Client: The target is a blue (type 1) copper domain-containing protein from Pseudomonadota.

Target sequence: MLFFIFHNFAKKTMKKVILFVVSLMLATSLAYAKKPHGPKAIEVKVSVGTQDGKMQFIPNNLTFKRGNYYKLVITNPSSVDHYFTSDALATHVFTRKVEVMDSKGETIAEIHGSIHDMELKPGVSVAWYFFPMTKGKNLKLYCHKKGHEAHGMVGTIDIVGSLK

Starting minibinder: RKEEERQRQFEREARELLLKMDKKGEEVGREAGKMSKEELKEAMKEVMRNYERRFAKVFDKKDR

Structure prediction before any mutation:
Amino acid sequence: MLFFIFHNFAKKTMKKVILFVVSLMLATSLAYAKKPHGPKAIEVKVSVGTQDGKMQFIPNNLTFKRGNYYKLVITNPSSVDHYFTSDALATHVFTRKVEVMDSKGETIAEIHGSIHDMELKPGVSVAWYFFPMTKGKNLKLYCHKKGHEAHGMVGTIDIVGSLK
Amino acid sequence: RKEEERQRQFEREARELLLKMDKKGEEVGREAGKMSKEELKEAMKEVMRNYERRFAKVFDKKDR
Repeated sequence: MLFFIFHNFAKKTMKKVILFVVSLMLATSLAYAKKPHGPKAIEVKVSVGTQDGKMQFIPNNLTFKRGNYYKLVITNPSSVDHYFTSDALATHVFTRKVEVMDSKGETIAEIHGSIHDMELKPGVSVAWYFFPMTKGKNLKLYCHKKGHEAHGMVGTIDIVGSLK
Repeated sequence: RKEEERQRQFEREARELLLKMDKKGEEVGREAGKMSKEELKEAMKEVMRNYERRFAKVFDKKDR
């Protein structure tokens, strides 16, 4: 009798704690929703390198549609320097800005102009805001750190879409 | 509401500029037989520079 009552009380308490934690996580997610202060962008993510040290872009193919506004978030999760290099992407898009972010996700620098090449130190993220202007298929992406392209650190970028 | 209308206006303006850029590029392409390869490259670069400045005005307006 007493053991059964204690078990039911513990189950109800555990459910309430789980529901409270889930509610708190949902509330904090909503509180962190950024107010739009400019045009909304479609977020796309890519890593340069991997945490376990592979010389890769993840994903190694990126697709963008003309007429959409993008926020490309580029992160280096690895312990070595990596480049995000694409002359072709740089010349196919209008770049609004590139933001350099600290470990808290706060913008610490803002760059304006066409960006052909970025070197990211370990743990760094950048956000590249751009609007694709011209179509292109199989546009080159690579890391030009010595030896990395030769080890297969390459990718492709497609810019697609008719405006008709 | 007001934010949604501004977003729709931004998207419309950006799309309209892109269409105008496409038409200008086609006009230059129709004149390609009258140009050297270097003249055509410079004409296309000028179209791109002109429209980059116009896109900047659209995006800067939304940021203010």

Consultant: The structures and binding effects here, however plausible, are computed predictions rather than measurements.

Client: How does predicted affinity change with F55Y?

Consultant: Predicted affinity falls sharply. Phe55, on the binder's second helix, rests against the target's Phe94, Phe131 and Met133, while the tyrosine candidate has no reliable bound position. That greasy patch probably cannot accommodate the added hydroxyl. The starting sequence remains the working design.

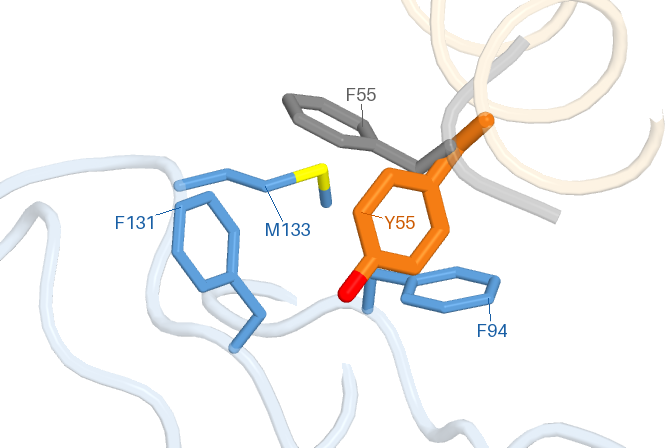
F55Y overlaid on the earlier pose, with the old side chain gray, the new one orange, and target Phe94, Phe131 and Met133 blue. In every panel, a dashed line is a polar contact in that particular model; the discussion ignores those that don't recur across predictions.

Client: Would you expect R15Q to help the binder engage?

Consultant: No, it should hinder engagement severely. Arg15, on the binder's first helix, hydrogen-bonds to the backbone of target Leu163. With glutamine, no convincing complex forms, perhaps because it lacks arginine's reach or positive charge.

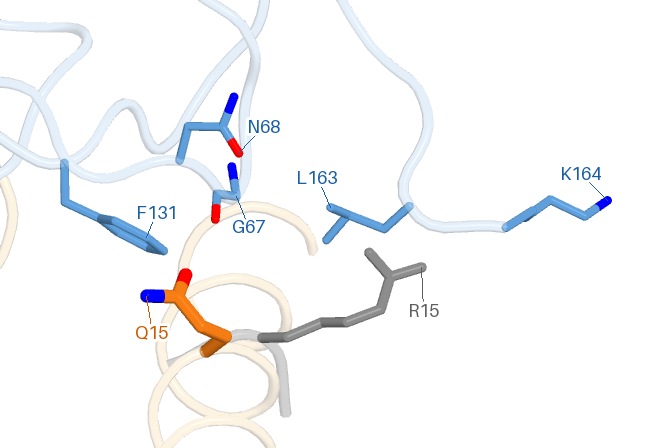
R15Q overlaid on the earlier pose, near target Gly67, Asn68 and Leu163.

Client: If L18E+L19I were made, would it lose grip?

Consultant: Yes, its predicted grip would loosen greatly. Binder Leu18 nestles among the target's Arg66, Phe131, Met133 and Leu163, and neighboring Leu19 also touches Leu163. The candidate's placement is uncertain. Burying a charge at 18 is a likely cost, though the swaps aren't separated.

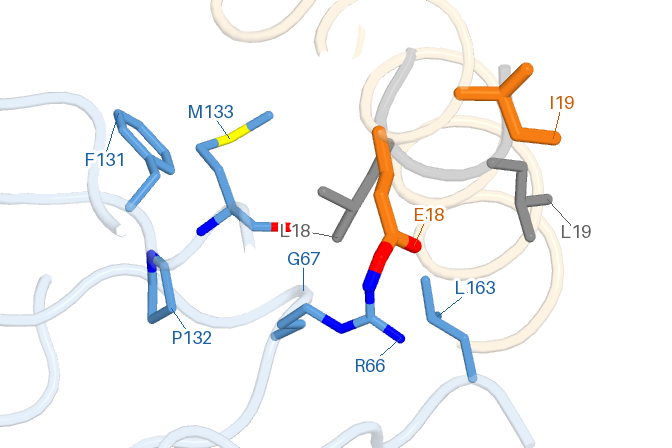
L18E+L19I beside target Arg66, Phe131, Met133 and Leu163.

Client: Rate Q7Y: helps, hurts, or neutral?

Consultant: It hurts predicted binding. Gln7, early in the binder's first helix, lies against target Pro39 and Lys40 and hydrogen-bonds to the Lys40 backbone. Tyrosine keeps the packing and adds target Gly38, but loses that bond. The binder also shifts: its Phe10 trades target Tyr69 for Gly38, and its Phe59 meets Pro39 as its Lys62 leaves. Either the lost bond or the shift could be responsible.

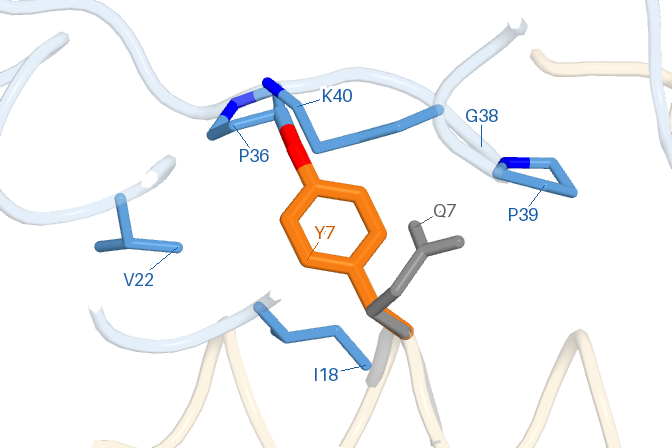
Q7Y, with the old binder overlaid on the new pose, near target Gly38, Pro39 and Lys40.

Client: Is L18D affinity-enhancing, affinity-reducing, or neutral?

Consultant: Strongly affinity-reducing, by prediction, with no dependable binding arrangement. Aspartate is shorter than leucine and costly to strip of water. Nearby target Arg66 apparently cannot compensate for lost nonpolar contact with Phe131, Met133 and Leu163.

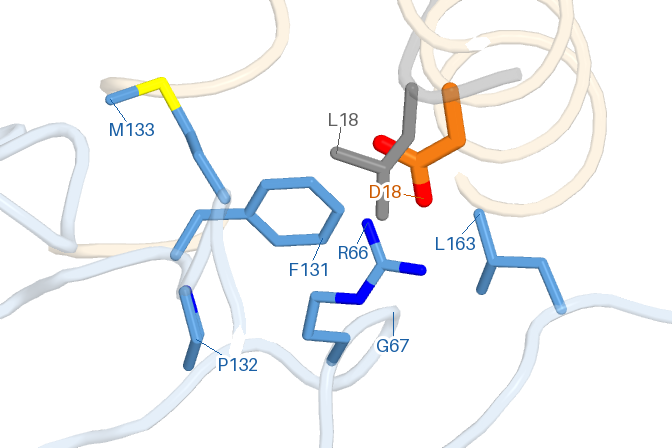
L18D overlaid on the earlier pose, among target Arg66, Phe131, Met133 and Leu163.

Client: What happens to predicted affinity with V47F+V58I?

Consultant: It holds about steady. Neither second-helix position touches the target consistently, before or after, which may explain why larger side chains are tolerated. Binder Met48 loses contact with target Met133 at no evident cost. The swaps aren't kept.

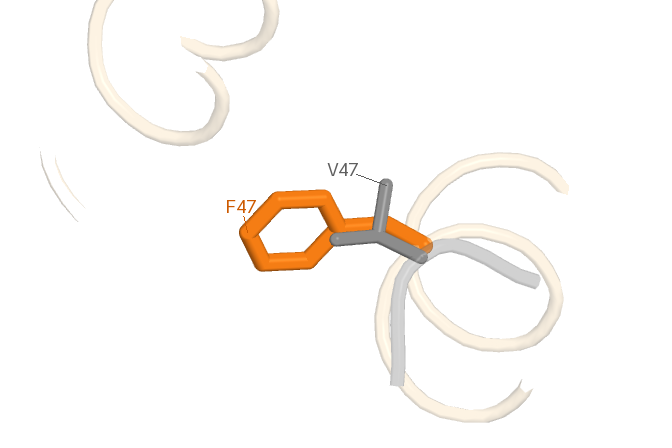
V47F, with no target residue close enough to draw.

Client: Should R15K help engagement?

Consultant: No, predicted engagement is about the same, so arginine stays. Lysine gives up the backbone hydrogen bond and only grazes target Leu163. Since glutamine fares so badly, I infer that a long, positive side chain matters more than that bond.

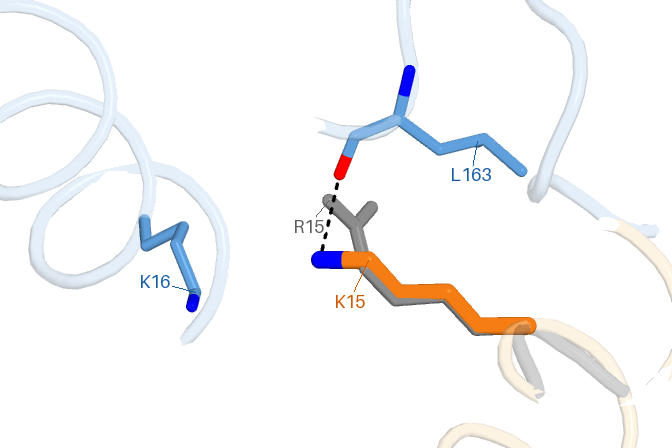
R15K, with the old binder overlaid on the new pose, near target Lys16 and Leu163.

Client: Would an E3R+F59T candidate lose grip?

Consultant: Yes, its expected grip is far looser, and it finds no clear seat. Binder Glu3 merely brushes target Pro36, whereas Phe59, on the second helix, fits against the target's Tyr69, Phe94, Arg96 and Phe131. Replacing that ring with small, polar threonine is the likelier cause, although neither swap is isolated.

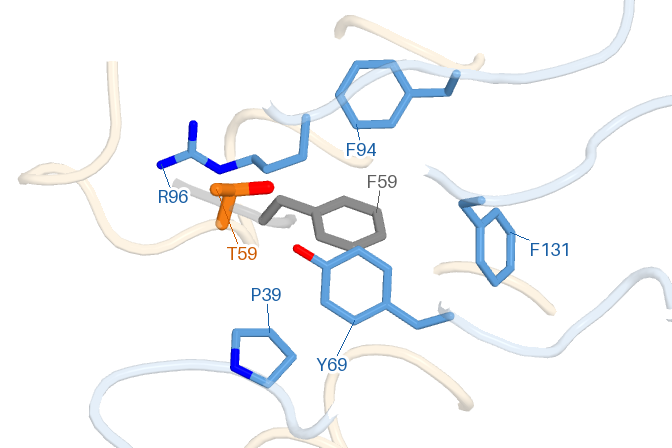
F59T overlaid on the earlier pose, facing target Tyr69, Phe94, Arg96 and Phe131.

Client: Does L18F help, hurt, or do neither?

Consultant: It hurts badly in the prediction. Leucine's contacts around target Phe131 and Met133 give way to an unresolved complex. Phenylalanine is hydrophobic too, so this site seems to select for size and shape as well.

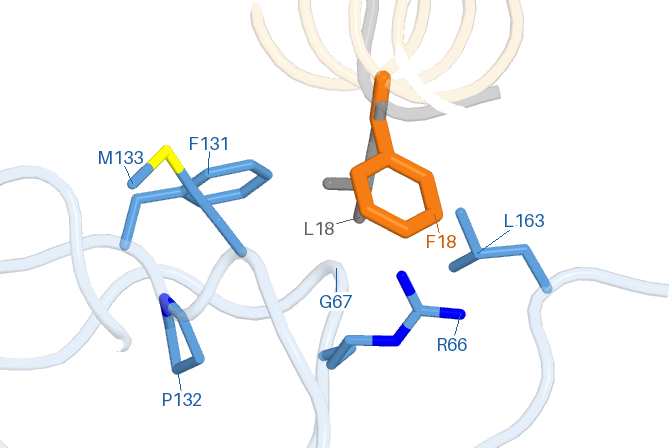
L18F overlaid on the earlier pose, among target Arg66, Phe131, Met133 and Leu163.

Client: How would you classify E52K?

Consultant: Affinity-enhancing, as modelled, and it becomes the working design. Both glutamate and lysine at this second-helix position lean on target Met133, so the contacts don't explain the gain. Lysine's amine may better suit nearby backbone carbonyls on the target.

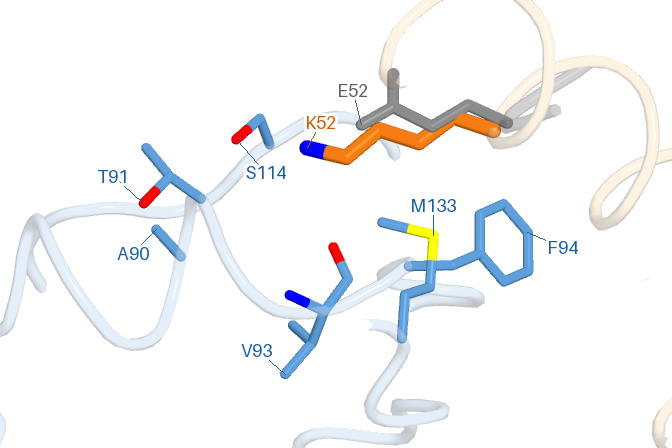
E52K near target Ala90, Val93, Phe94 and Met133.

Client: Describe the change in predicted affinity from F59I.

Consultant: It falls steeply, and the binder can't be placed with confidence. Isoleucine is nonpolar, but its compact, branched shape probably cannot replace a flat ring spanning the target's Tyr69, Phe94 and Phe131.

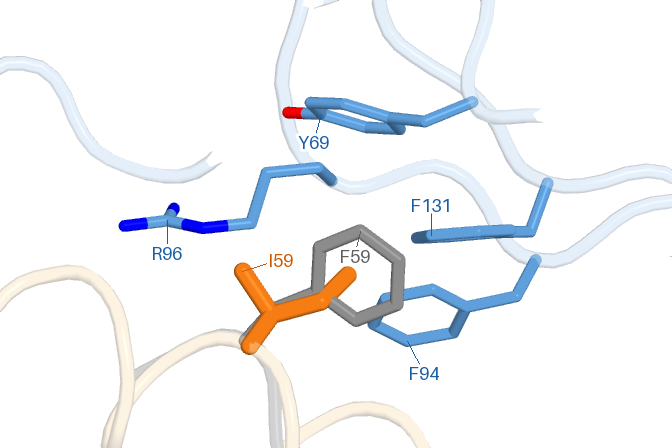
F59I facing target Tyr69, Phe94, Arg96 and Phe131.

Client: Would you expect M21F to help?

Consultant: Yes, it should help, and it joins E52K in the working design. Met21, on the binder's first helix, touches target Met133; phenylalanine covers Thr134 too, plausibly giving broader packing. Elsewhere, binder Met48 leaves Thr134, while binder Arg15 gains hydrogen bonds to target Asn68 and the Gly67 backbone, which may contribute.

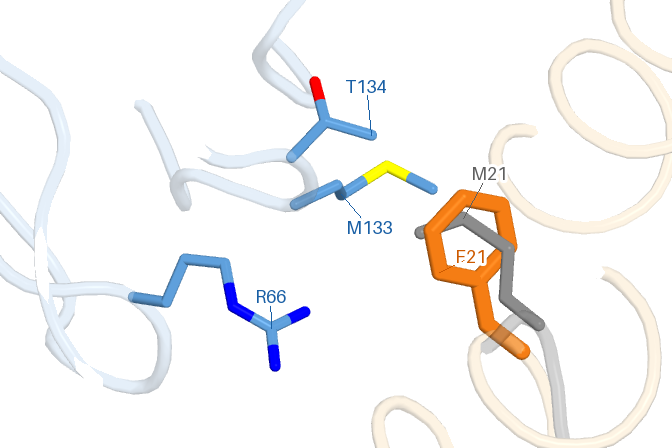
M21F beside target Arg66, Met133 and Thr134.

Client: If F21L+K52D were made, would its grip weaken?

Consultant: Yes, its modelled grip would loosen drastically, leaving no trustworthy pose. In the working design, Phe21 covers target Met133 and Thr134, while Lys52 lies along target Phe94 and Met133 and hydrogen-bonds to the Val93 backbone. Leucine offers less surface, and aspartate's side chain cannot donate that bond. Either or both could matter.

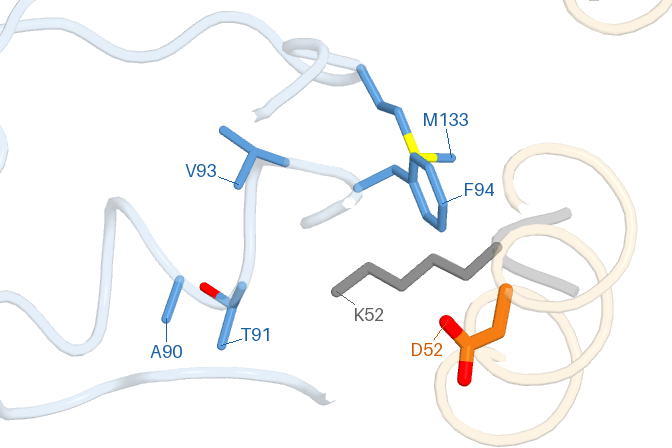
K52D overlaid on the earlier pose, near target Val93, Phe94 and Met133.

Client: How do you rate L18E+F21W?

Consultant: It is predicted to hurt greatly. Binder Leu18 and Phe21 both bear on target Met133, and the candidate has no well-defined interface. That fits the other acidic swaps at 18, so tryptophan's own effect remains unknown.

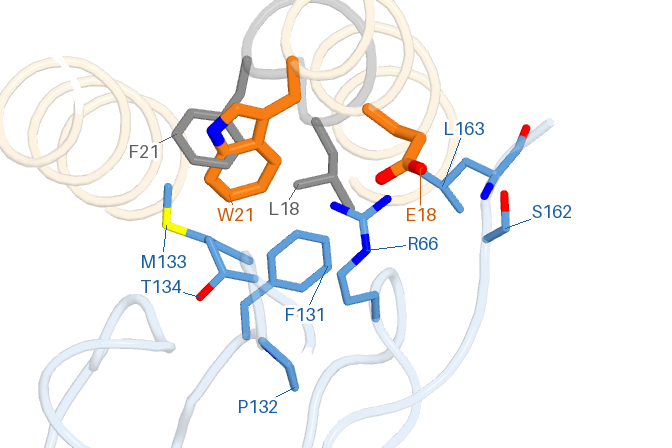
L18E+F21W overlaid on the earlier pose, near target Arg66, Phe131, Met133 and Thr134.

Client: Classify G25R: enhancing, reducing, or neutral?

Consultant: It enhances predicted affinity and is carried forward. Gly25, on the binder's first helix, makes no lasting target contact, whereas arginine reaches target Thr134. Replacing glycine may also steady the helix. The gain comes although binder Phe10 loses target Tyr69, and binder Arg15 its bonds to Gly67 and Asn68.

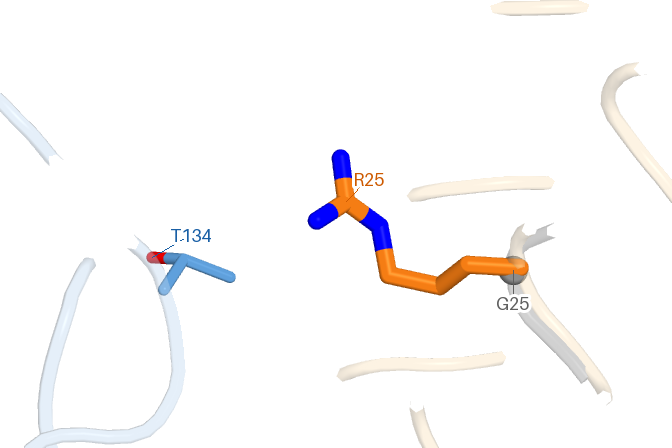
G25R beside target Thr134.

Client: What does L19R+K62F do to predicted affinity?

Consultant: It rises, and both swaps enter the working design. Binder position 19 still touches target Leu163, and 62, near the second helix's end, still touches target Pro39. Aromatic rings stack well on proline, and arginine's stem can pack while its charge stays exposed, but neither swap can take sole credit. Meanwhile, binder Phe10 regains target Tyr69, binder Arg15 again bonds to target Gly67, and binder Lys52 loses a hydrogen bond to the target's Ala90 backbone.

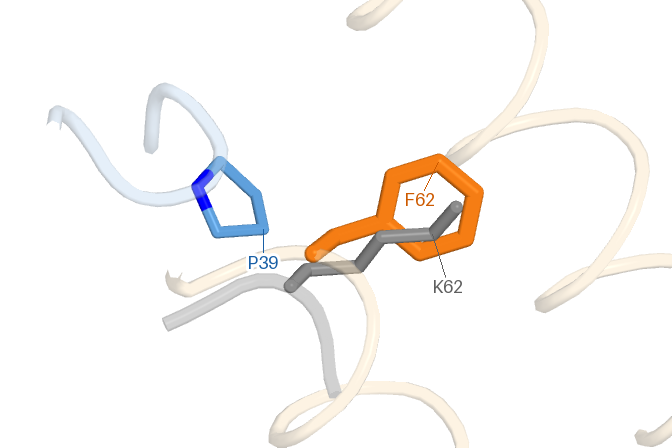
K62F beside target Pro39.

Client: Would you expect F59D to aid engagement?

Consultant: No, it should hinder it greatly, so phenylalanine stays. Aspartate forms a salt bridge with target Arg96 but abandons Tyr69, Phe94 and Phe131, and binder Asp60 loses its own bridge to Arg96. The candidate seems to sacrifice aromatic packing just to exchange one salt bridge for another.

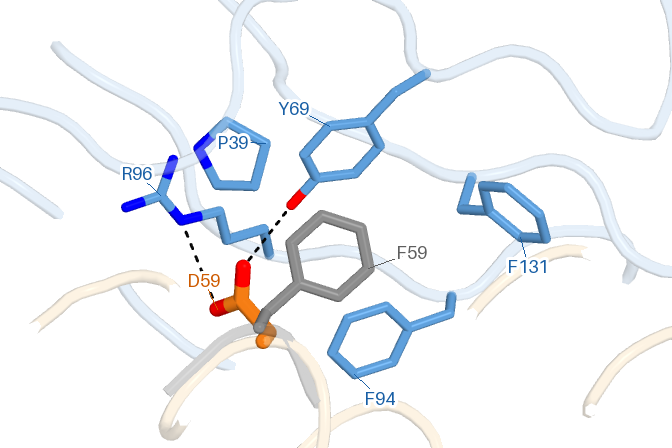
F59D facing target Tyr69, Phe94, Arg96 and Phe131.

Client: Which design comes out best overall?

Consultant: The one carrying L19R+M21F+G25R+E52K+K62F. It is predicted to bind far better than the start, with a confidently modelled interface.

Its sequence: RKEEERQRQFEREARELLRKFDKKREEVGREAGKMSKEELKEAMKEVMRNYKRRFAKVFDKFDR

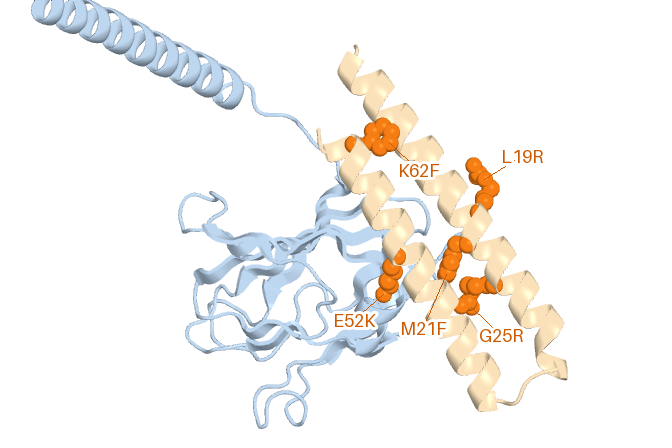
The final complex, with the target pale blue, the binder pale orange, and side chains that differ from the start as orange spheres.

Client: What does this target want from a binder?

Consultant: The predictions favor a closely fitted hydrophobic center: binder Leu18, Phe55 and Phe59 against the target surface formed by Tyr69, Phe94, Phe131, Met133 and Leu163. Around it, they favor phenylalanine at binder position 21, lysine at 52, a long positive side chain at 15, and glutamine at 7 to reach the target backbone.

At the binder's rim, Arg19 and Phe62 are favored as a pair. Arg25 is favored too, though its contact with target Thr134 doesn't persist in the final design. Binder Asp22 pairs with target Arg66, and binder Asp60 and Asp63 with target Arg96, but no swap tests those acids directly.

The predictions argue against acids or a bulky ring at 18, tyrosine at 55 or 7, glutamine at 15, and smaller, nonaromatic side chains at 59. They favor keeping the center intact and refining its edges.